The target is an FeS cluster biogenesis domain-containing protein.

Target sequence: MLEKLIGAQILTVSDDSIEVKLGDEIHTLEIISDGGGCCGYADFTTNLLYSENDFRNPIITNVVMDDGDDSRCDTSVVTFYGEAKSLVTIESEAGSASGYSYGAFVTLRCKALGIDEDLASW

Starting antibody Fv, with each chain numbered sequentially: VH: QVQLVQSGAEVKKPGSSVKVSCKASGFTFEVYKISWVRQAPGQGLEYLGYIIPVNGETNYNDKFKGRVTITADKSTSTAYMELSSLRSEDTAVYYCARGYPRLRSTLFLVWGQGTMVTVSS VL: DVVMTQSPLSLPVTLGQPASISCRSSQSLLDSKGNNWLYWFQQRPGQSPRRLIYKASILDSGVPDRFSGSGSGTDFTLKISRVEAEDVGVYYCMQGIQLPYTFGQGTKLEIK

A model of the two together, with the target as the first chain:
């Protein structure tokens, strides 16, 4: 589903959203987190890796997700690539102190593009 | 499989330099944080610094006063730690470790096997 | 620099008995979100360090349930409910609240 972003231009990057232009349409990717029931946790960090002075509205050429392997929490790094440079990363985690699943999650969402990608879930 | 494989043991003379490598596999090397920690024989752990290869951001422990240089080669997925002006007290096992750049939950979670550096005349 | 002080430095324990290791920091490790950035590591003889616990109390993958961490602010404790032969090694606390990251001196756990 994330391959739908290939060819999109990044317009803005904030802590919890990425605004893109795909064709003539502007879309907002939202990063949504929830700690789940009583006892879970979820967190993420969005990192902008370019300066607007260097790359104005860079085009996404690929999106890669690296998954963690911890059995007590789920983690990932999503990397948005441009032609010669990594553009944005999202570092995500979801888990609980006990290791039980309480439905914690971090999701990258854009309903208009049919994107609803679990970045971390517990 | 996520892995950090370090270069082999080295024997150095005082006043020289050593450069230890840490080759990464199984992950997108450039967007992670690679840290260096050392351990003198029979002693505790001591943080040296880190690099984030994607932007070249580094941090150094001021205790080493510019004797440590940490670099990375994105094309080979390899981080390097160079320690100059070696002294006998720099004899130690040098470790690299991986974490995410900002989320502290993964700090020092993955370690290399260690590289013994012996400084003797 | 944040000073991390462990006690005891040497901990002989009888198999099957509990063990407790104290770690004290010179500054609070509590961030504004309520997280304590205190880590515990185990180093078995001849091996690289292995992370056991982060955020003072959260066990990492594959760490036996007999290990537990507790504490907040400046005072932290690692407990092993029943020591096994494989637990022999040196245990380090570390703070991750500010650079440079700093470790305690280590506690050598031995079977007596």
């Amino acid at each position: 589903m994330l391959e739908k972003l290939i060819g999109a231009q990044i317009l803005t990057v904030s802590d919890d959203s990425i605004e893109v232009k795909l064709g003539d349409e502007i879309h907002t990717l939202e990063i949504i987190s929830d700690g789940g029931g009583c006892c879970g946790y979820a967190d993420f960090t969005t990192n902008l890796l370019y300066s607007e002075n260097d790359f104005r509205n860079p085009i996404i050429t690929n999106v890669v997700m690296d998954d963690g392997d911890d059995s007590r929490c789920d983690t990932s790094v999503v990397t948005f690539y441009g032609e010669a440079k990594s553009l944005v990363t999202i570092e995500s985690e979801a888990g609980s102190a006990s290791g039980y699943s309480y439905g914690a999650f971090v999701t990258l969402r854009c309903k208009a593009l049919g994107i609803d990608e679990d970045l971390a879930s517990w | 499989q996520v892995q950090l494989v370090q270069s082999g043991a080295e024997v150095k003379k005082p006043g020289s330099s050593v450069k230890v490598s840490c080759k990464a596999s199984g992950f997108t090397f450039e967007v992670y944080k690679i840290s260096w920690v050392r351990q003198a024989p029979g002693q505790g752990l001591e943080y040296l610094g880190y690099i984030i290869p994607v932007n070249g951001e580094t941090n150094y422990n001021d205790k080493f006063k510019g004797r440590v240089t940490i670099t990375a080669d994105k094309s080979t997925s390899t981080a390097y730690m160079e320690l100059s002006s070696l002294r006998s007290e720099d004899t130690a096992v040098y470790y690299c470790a991986r974490g995410y750049p900002r989320l502290r939950s993964t700090l020092f979670l993955v370690w290399g096997q260690g590289t013994m550096v012996t400084v003797s005349s | 620099d944040v000073v991390m002080t462990q006690s005891p430095l040497s901990l002989p324990v009888t198999l099957g008995q509990p063990a407790s290791i104290s770690c004290r920091s010179s500054q609070s490790l509590l961030d504004s979100k309520g997280n304590n950035w205190l880590y515990w590591f185990q180093q078995r003889p001849g091996q690289s360090p292995r992370r056991l616990i982060y955020k003072a109390s959260i066990l990492d993958s594959g760490v036996p349930d007999r290990f537990s961490g507790s504490g907040s602010g400046t005072d932290f404790t690692l407990k092993i409910s029943r020591v096994e032969a494989e637990d022999v090694g040196v245990y380090y606390c570390m703070q991750g609240i500010q650079l440079p990251y700093t470790f305690g001196q280590g506690t050598k756990l031995e079977i007596k």

All structures and binding outcomes here came from computed predictions, and none was measured.

## Trial 1: Light position 58

Light I58T, in CDR-L2, left predicted binding about the same, so the starting design remained the incumbent, the best design so far. Light Ile58 had rested against target Tyr41 and Ala97, whereas the smaller threonine only grazed target Arg72, Ser96 and Ala97. The isoleucine's packing apparently contributed little.

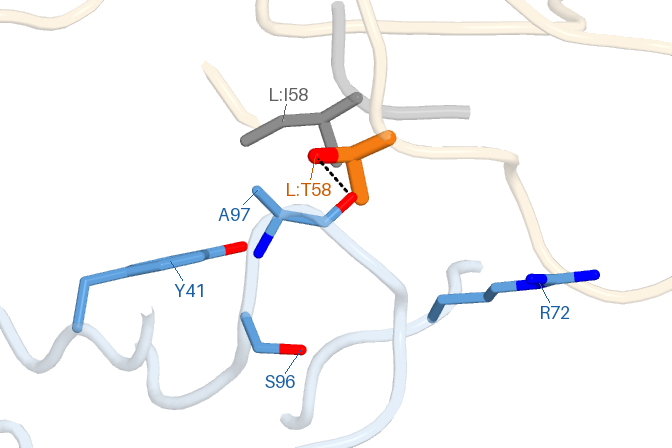
Light I58T, with the old side chain in gray, the new one in orange, and target Tyr41, Arg72, Ser96 and Ala97 in blue. Throughout, dashed lines are the polar contacts of just the one model drawn; the text follows the consensus of the predictions, so the two can differ.

## Trial 2: Heavy 103 and light 61

Heavy L103K with light S61H was predicted to weaken binding greatly, and the pair was dropped. In CDR-H3, Leu103 had made a backbone hydrogen bond to target Glu91 and lain along Glu91, Ser92 and Glu93. In CDR-L2, Ser61 had touched target Asp70 and Ser71. The variant could not be placed reliably, so its contacts were unknown, and this trial could not separate the substitutions.

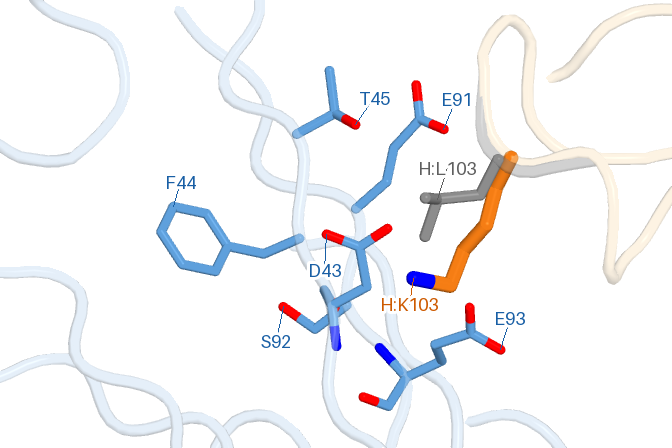
Heavy L103K, overlaid on the earlier design's pose, with target Asp43, Glu91, Ser92 and Glu93.

## Trial 3: Heavy positions 31 and 100

Combining heavy V31A and Y100R gave a large predicted loss, and the incumbent stayed. Val31 in CDR-H1 had packed against target Thr89. Tyr100 in CDR-H3 had covered target Thr75, Ser76, Val77 and Glu91, hydrogen bonding to Thr75 and the Ser76 backbone. A flexible, charged arginine may replace a flat ring poorly on these strands, but no dependable pose emerged, and the alanine could also have mattered.

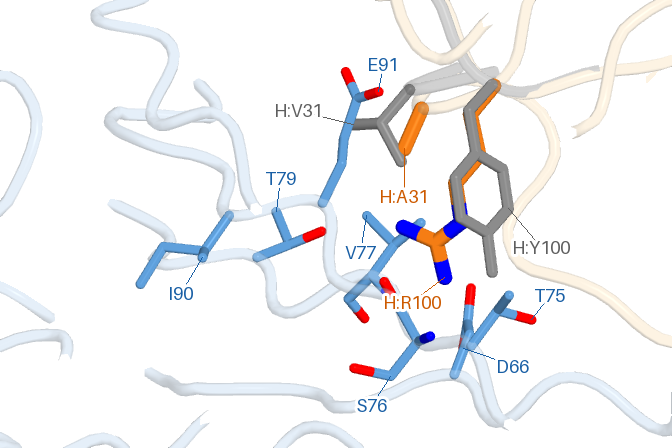
Heavy Y100R and V31A, overlaid on the earlier design's pose, with target Thr75, Ser76, Val77, Thr79 and Glu91.

## Trial 4: Light positions 58 and 61

Light I58W with light S61H was predicted to strengthen binding, and this variant became the incumbent. Light Trp58 kept the contacts with target Tyr41 and Ala97 and added Arg72, Gly95 and Ser96. Light His61 retained target Asp70 and Ser71, reached Asp69 and made a backbone hydrogen bond to Ser71.

Elsewhere, light Tyr54 lost its hydrogen bond to target Tyr41, and light Lys55 and Asp65 lost their salt bridges to target Glu93 and Arg72, respectively. Broader packing plausibly outweighed these losses, though neither substitution could be credited alone.

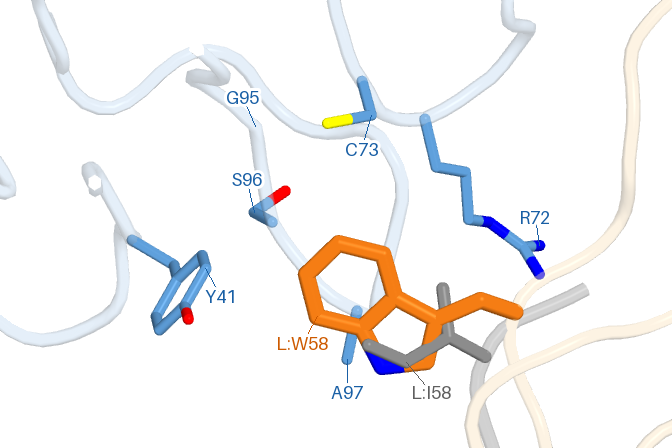
Light I58W with target Tyr41, Arg72, Gly95, Ser96 and Ala97.

## Trial 5: Heavy 103 and light 59

The predicted effect of heavy L103R with light L59Q was neutral, and neither was kept. Heavy Arg103 preserved the backbone bond to target Glu91, formed salt bridges with Asp43 and Glu93, and hydrogen bonded to Tyr41, Thr45 and the Phe44 backbone. In CDR-L2, Gln59 traded leucine's backbone bond to target Ser71 for hydrogen bonds to Arg72. The cost of stripping water from these polar groups may have offset their new bonds.

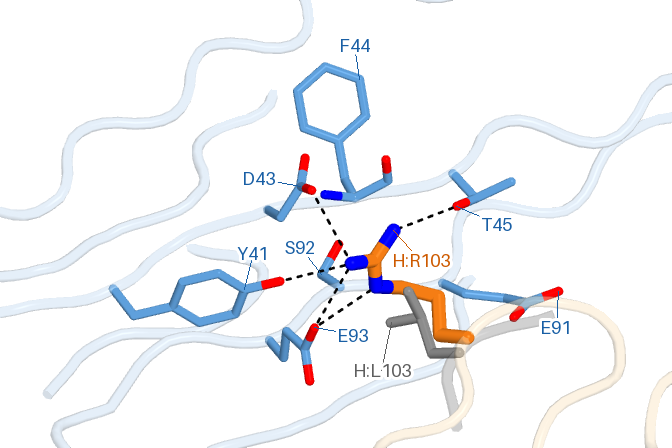
Heavy L103R with target Tyr41, Asp43, Phe44, Thr45, Glu91 and Glu93.

## Trial 6: Heavy position 32

Heavy Y32F scored about level with the incumbent and was not adopted. Removing the hydroxyl from this CDR-H1 residue removed a hydrogen bond to target Asp66, while the ring still lay against Asp66 and Val77. The hydroxyl therefore seemed dispensable.

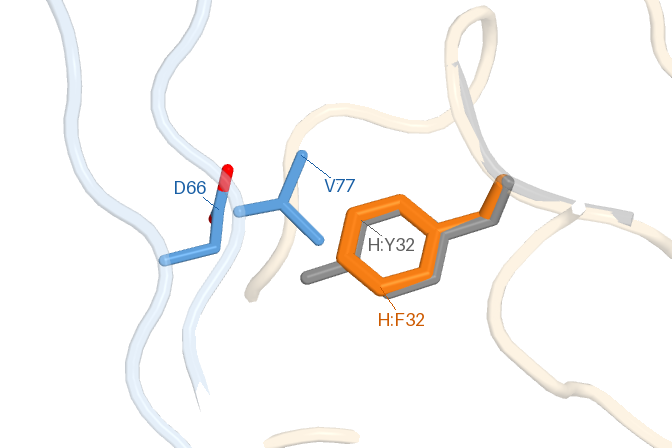
Heavy Y32F with target Asp66 and Val77.

## Trial 7: Heavy positions 103 and 105

With heavy L103K and S105N, computed binding went down sharply, and both were discarded. The original CDR-H3 residues had both met target Glu93, Leu103 by packing and Ser105 by a hydrogen bond. No trustworthy pose showed what replaced these contacts. Sharing L103K with trial 2 made the lysine a suspect, without isolating it.

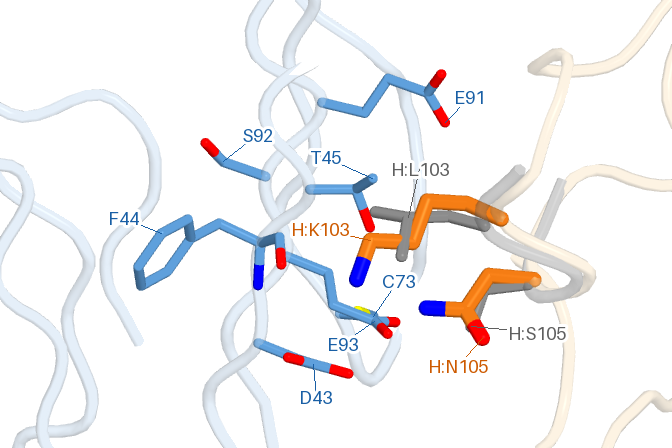
Heavy L103K and S105N, overlaid on the earlier design's pose, with target Asp43, Cys73, Glu91 and Glu93.

## Trial 8: Heavy position 101

Heavy P101M produced a predicted gain and joined the incumbent. In CDR-H3, Pro101 had simply leaned on target Glu91. Methionine reached target Asn47 and Leu49 and made a backbone hydrogen bond to Glu91. Proline lacks an amide hydrogen and restricts the backbone, so replacing it may have helped the loop bond to the target strand while adding a longer nonpolar side chain.

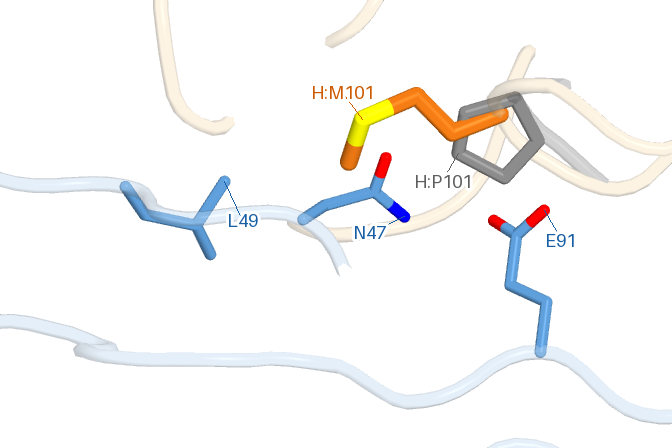
Heavy P101M with target Asn47, Leu49 and Glu91.

## Trial 9: Heavy position 32 again

Heavy Y32F, now made alongside heavy Met101, scored above the incumbent and was carried forward. As before, the ring stayed against target Asp66 and Val77 and gave up the hydrogen bond to Asp66. These contacts did not explain the difference from trial 6. A substitution's predicted value can depend on the rest of the sequence.

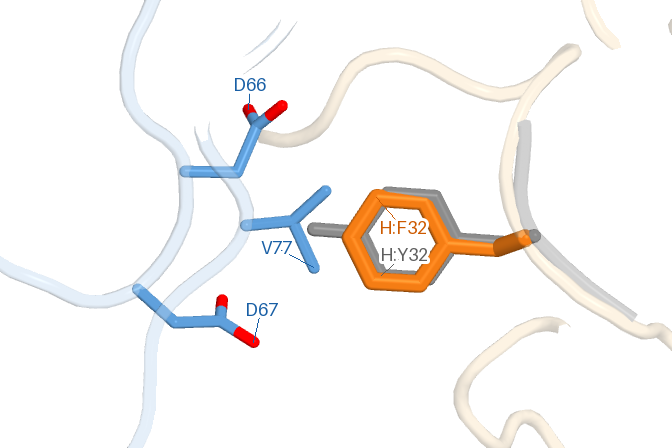
Heavy Y32F with target Asp66, Asp67 and Val77.

## Trial 10: Heavy position 102

Computed binding held steady with heavy R102F, and the incumbent was retained. Arg102 in CDR-H3 had touched target Thr45 and Asn47 and hydrogen bonded to Asn47. Phenylalanine lay against target Asn47 and Glu91, while heavy Met101 lost its Asn47 contact. Both arginine and phenylalanine bonded to Glu91 through the backbone, which may have mattered more than the side chain.

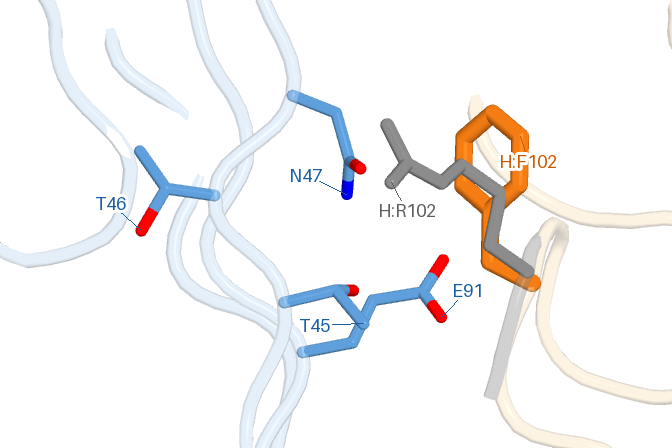
Heavy R102F with target Thr45, Thr46, Asn47 and Glu91.

## Trial 11: Heavy position 106

Heavy T106W had a strongly negative predicted effect and was rejected. Either residue at this CDR-H3 position touched target Thr75, so the larger ring gained no new partner. Meanwhile, heavy Tyr100 lost its packing against target Ser76, and heavy Arg102 lost its packing and hydrogen bond with target Asn47. The extra bulk probably disturbed how the loop sat.

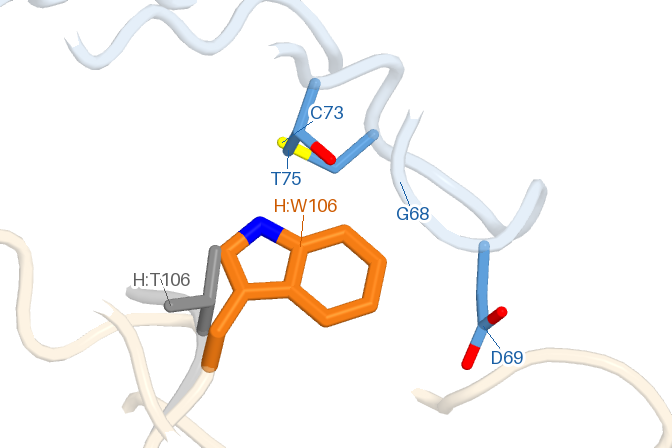
Heavy T106W with target Gly68, Asp69, Cys73 and Thr75.

## Trial 12: Heavy positions 28 and 32

The variant with heavy T28L and F32K scored far below the incumbent and was set aside. In CDR-H1, Leu28 kept the backbone bond to target Asp66 but replaced threonine's side-chain hydrogen bond with packing. Heavy Lys32 formed a salt bridge with Asp66 but gave up the ring's packing against Asp66 and Val77. Heavy Arg102 also lost its bond to target Asn47. The new charge pair evidently did not compensate, although either substitution could have caused the loss.

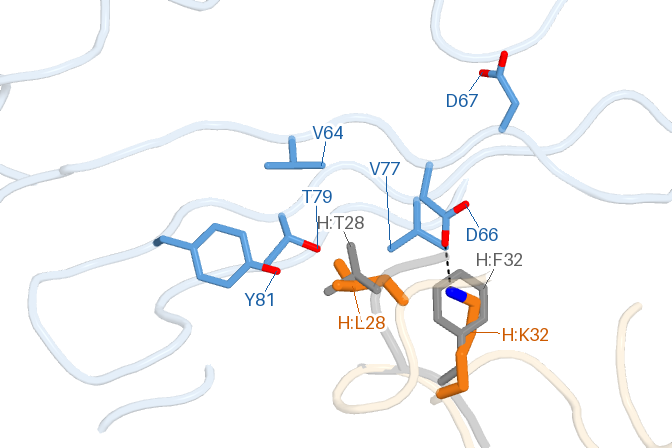
Heavy T28L and F32K with target Val64, Asp66, Val77 and Tyr81.

## Trial 13: Heavy position 103

Heavy L103K alone brought a large predicted loss, so leucine stayed. Lysine kept the backbone bond to target Glu91 and added salt bridges to Asp43 and Glu93 and a hydrogen bond to Thr45. However, it no longer touched target Ser92, and heavy Arg102 lost hold of target Asn47.

Charge alone was an unlikely explanation, since arginine had been tolerated in trial 5, albeit in a different background. Lysine's more concentrated charge may have been costlier to bury, but the contacts did not settle this.

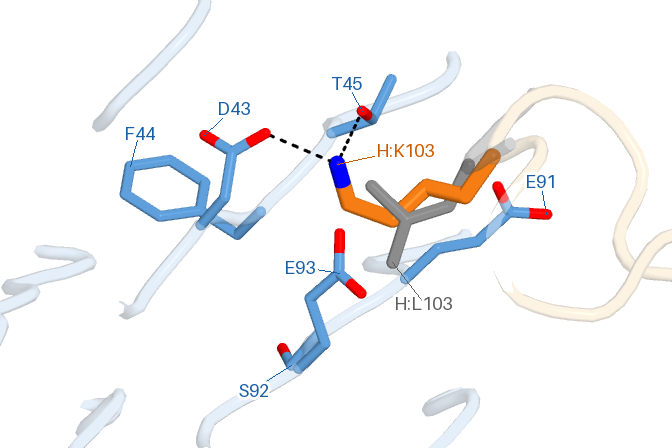
Heavy L103K with target Asp43, Thr45, Glu91, Ser92 and Glu93.

## Trial 14: Heavy 98 and light 59

Heavy R98N with light L59Y was predicted to weaken binding severely, leaving the incumbent in place. Arg98 in CDR-H3 had formed a salt bridge with target Asp67, whereas asparagine found no lasting partner. Heavy Arg102 also lost its bond to target Asn47. Light Leu59 by now only brushed target Ala97, and tyrosine merely skimmed Ser96 and Ala97. The missing salt bridge seemed the likelier cause, but it was not tested separately.

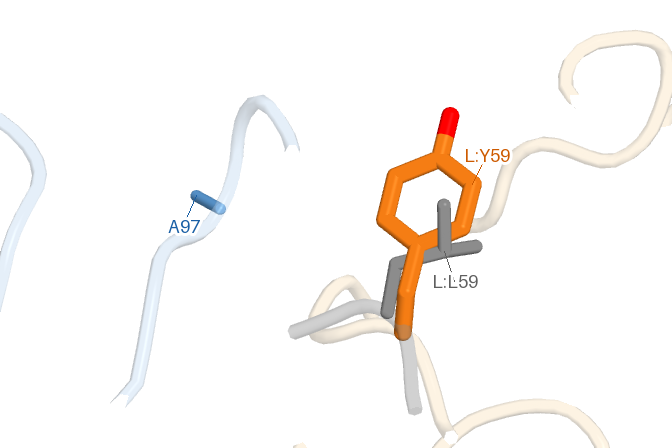
Light L59Y with target Ala97.

## Trial 15: Heavy position 105

Heavy S105L made little difference to predicted binding and was not kept. Serine's hydrogen bond to target Glu93 gave way to packing against Tyr41, Cys73 and Glu93. Heavy Leu103 gained contact with target Asp43, Phe44 and Thr45, while heavy Arg102 lost its packing and bond with target Asn47. These changes may have balanced out. Since the Asn47 bond vanished here without a net penalty, its loss was a doubtful sole explanation for earlier declines.

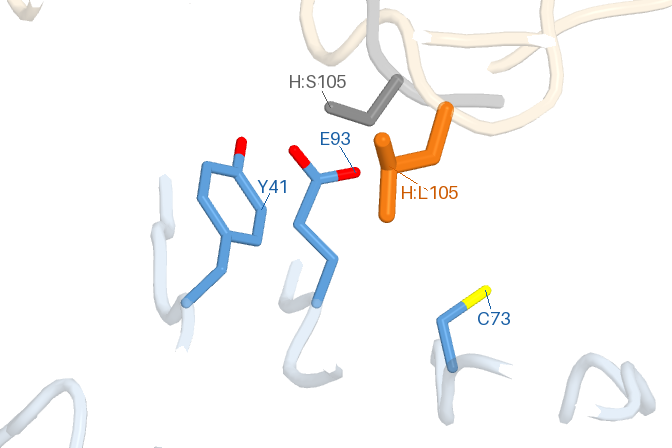
Heavy S105L with target Tyr41, Cys73 and Glu93.

## Trial 16: Heavy 30 and light 58

With heavy E30K and light W58F, computed binding went down steeply, and neither was retained. Glu30 in CDR-H1 had hydrogen bonded to target Ser86, and light Trp58 had spanned target Tyr41, Gly95, Ser96 and Ala97. The charge reversal, the smaller ring or both could have been responsible, but the modelled placement was too uncertain to show new contacts.

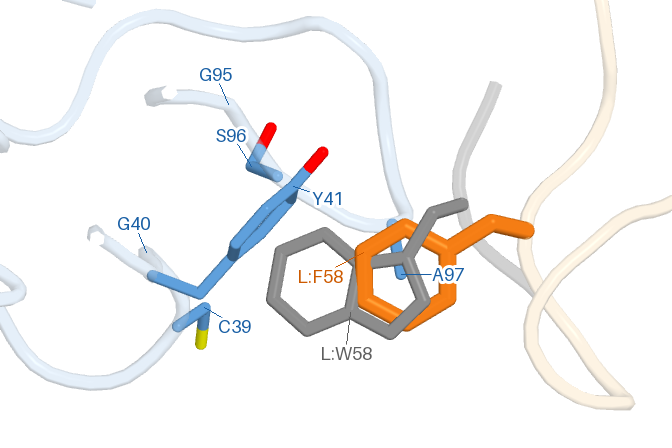
Light W58F with target Tyr41, Gly95, Ser96 and Ala97.

## The resulting design and the target's preferences

The best design was the incumbent from trial 9, which carried heavy Y32F and P101M and light I58W and S61H. Its predicted binding was far stronger than that of the start, and its interface was modelled with confidence.

Its sequence: VH: QVQLVQSGAEVKKPGSSVKVSCKASGFTFEVFKISWVRQAPGQGLEYLGYIIPVNGETNYNDKFKGRVTITADKSTSTAYMELSSLRSEDTAVYYCARGYMRLRSTLFLVWGQGTMVTVSS VL: DVVMTQSPLSLPVTLGQPASISCRSSQSLLDSKGNNWLYWFQQRPGQSPRRLIYKASWLDHGVPDRFSGSGSGTDFTLKISRVEAEDVGVYYCMQGIQLPYTFGQGTKLEIK

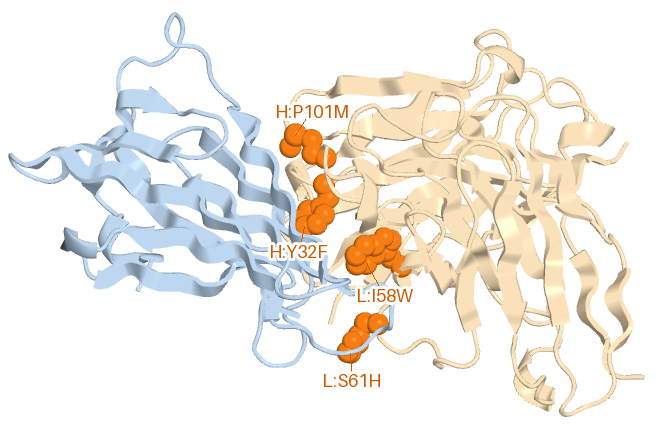
The whole final complex, with the target in pale blue, the binder in pale orange and side chains that differ from the start as orange spheres.

The predictions favored a CDR-H3 lying along the target's strands, with heavy positions 101 to 103 bonding to target Glu91 through their backbones. Methionine was preferred to proline at heavy 101, and leucine suited 103. Heavy 102 accepted arginine or phenylalanine, and 105 accepted serine or leucine. Paired substitutions suggested, less firmly, keeping heavy Tyr100 over target Thr75 to Val77 and heavy Arg98 beside target Asp67.

Around that loop, the predictions favored aromatic packing: phenylalanine at heavy 32 against target Asp66 and Val77, and probably tryptophan at light 58 against target Tyr41 and Gly95 to Ala97. Light His61 arrived with that tryptophan but was absent from the final interface. Heavy Thr28 and Glu30 supplied hydrogen bonds that seemed worth preserving.

The clearest things to avoid were lysine at heavy 103 and bulky tryptophan in place of threonine at heavy 106. Despite the target's acidic surface, no variant that introduced lysine or arginine gave a predicted gain, even when new salt bridges formed.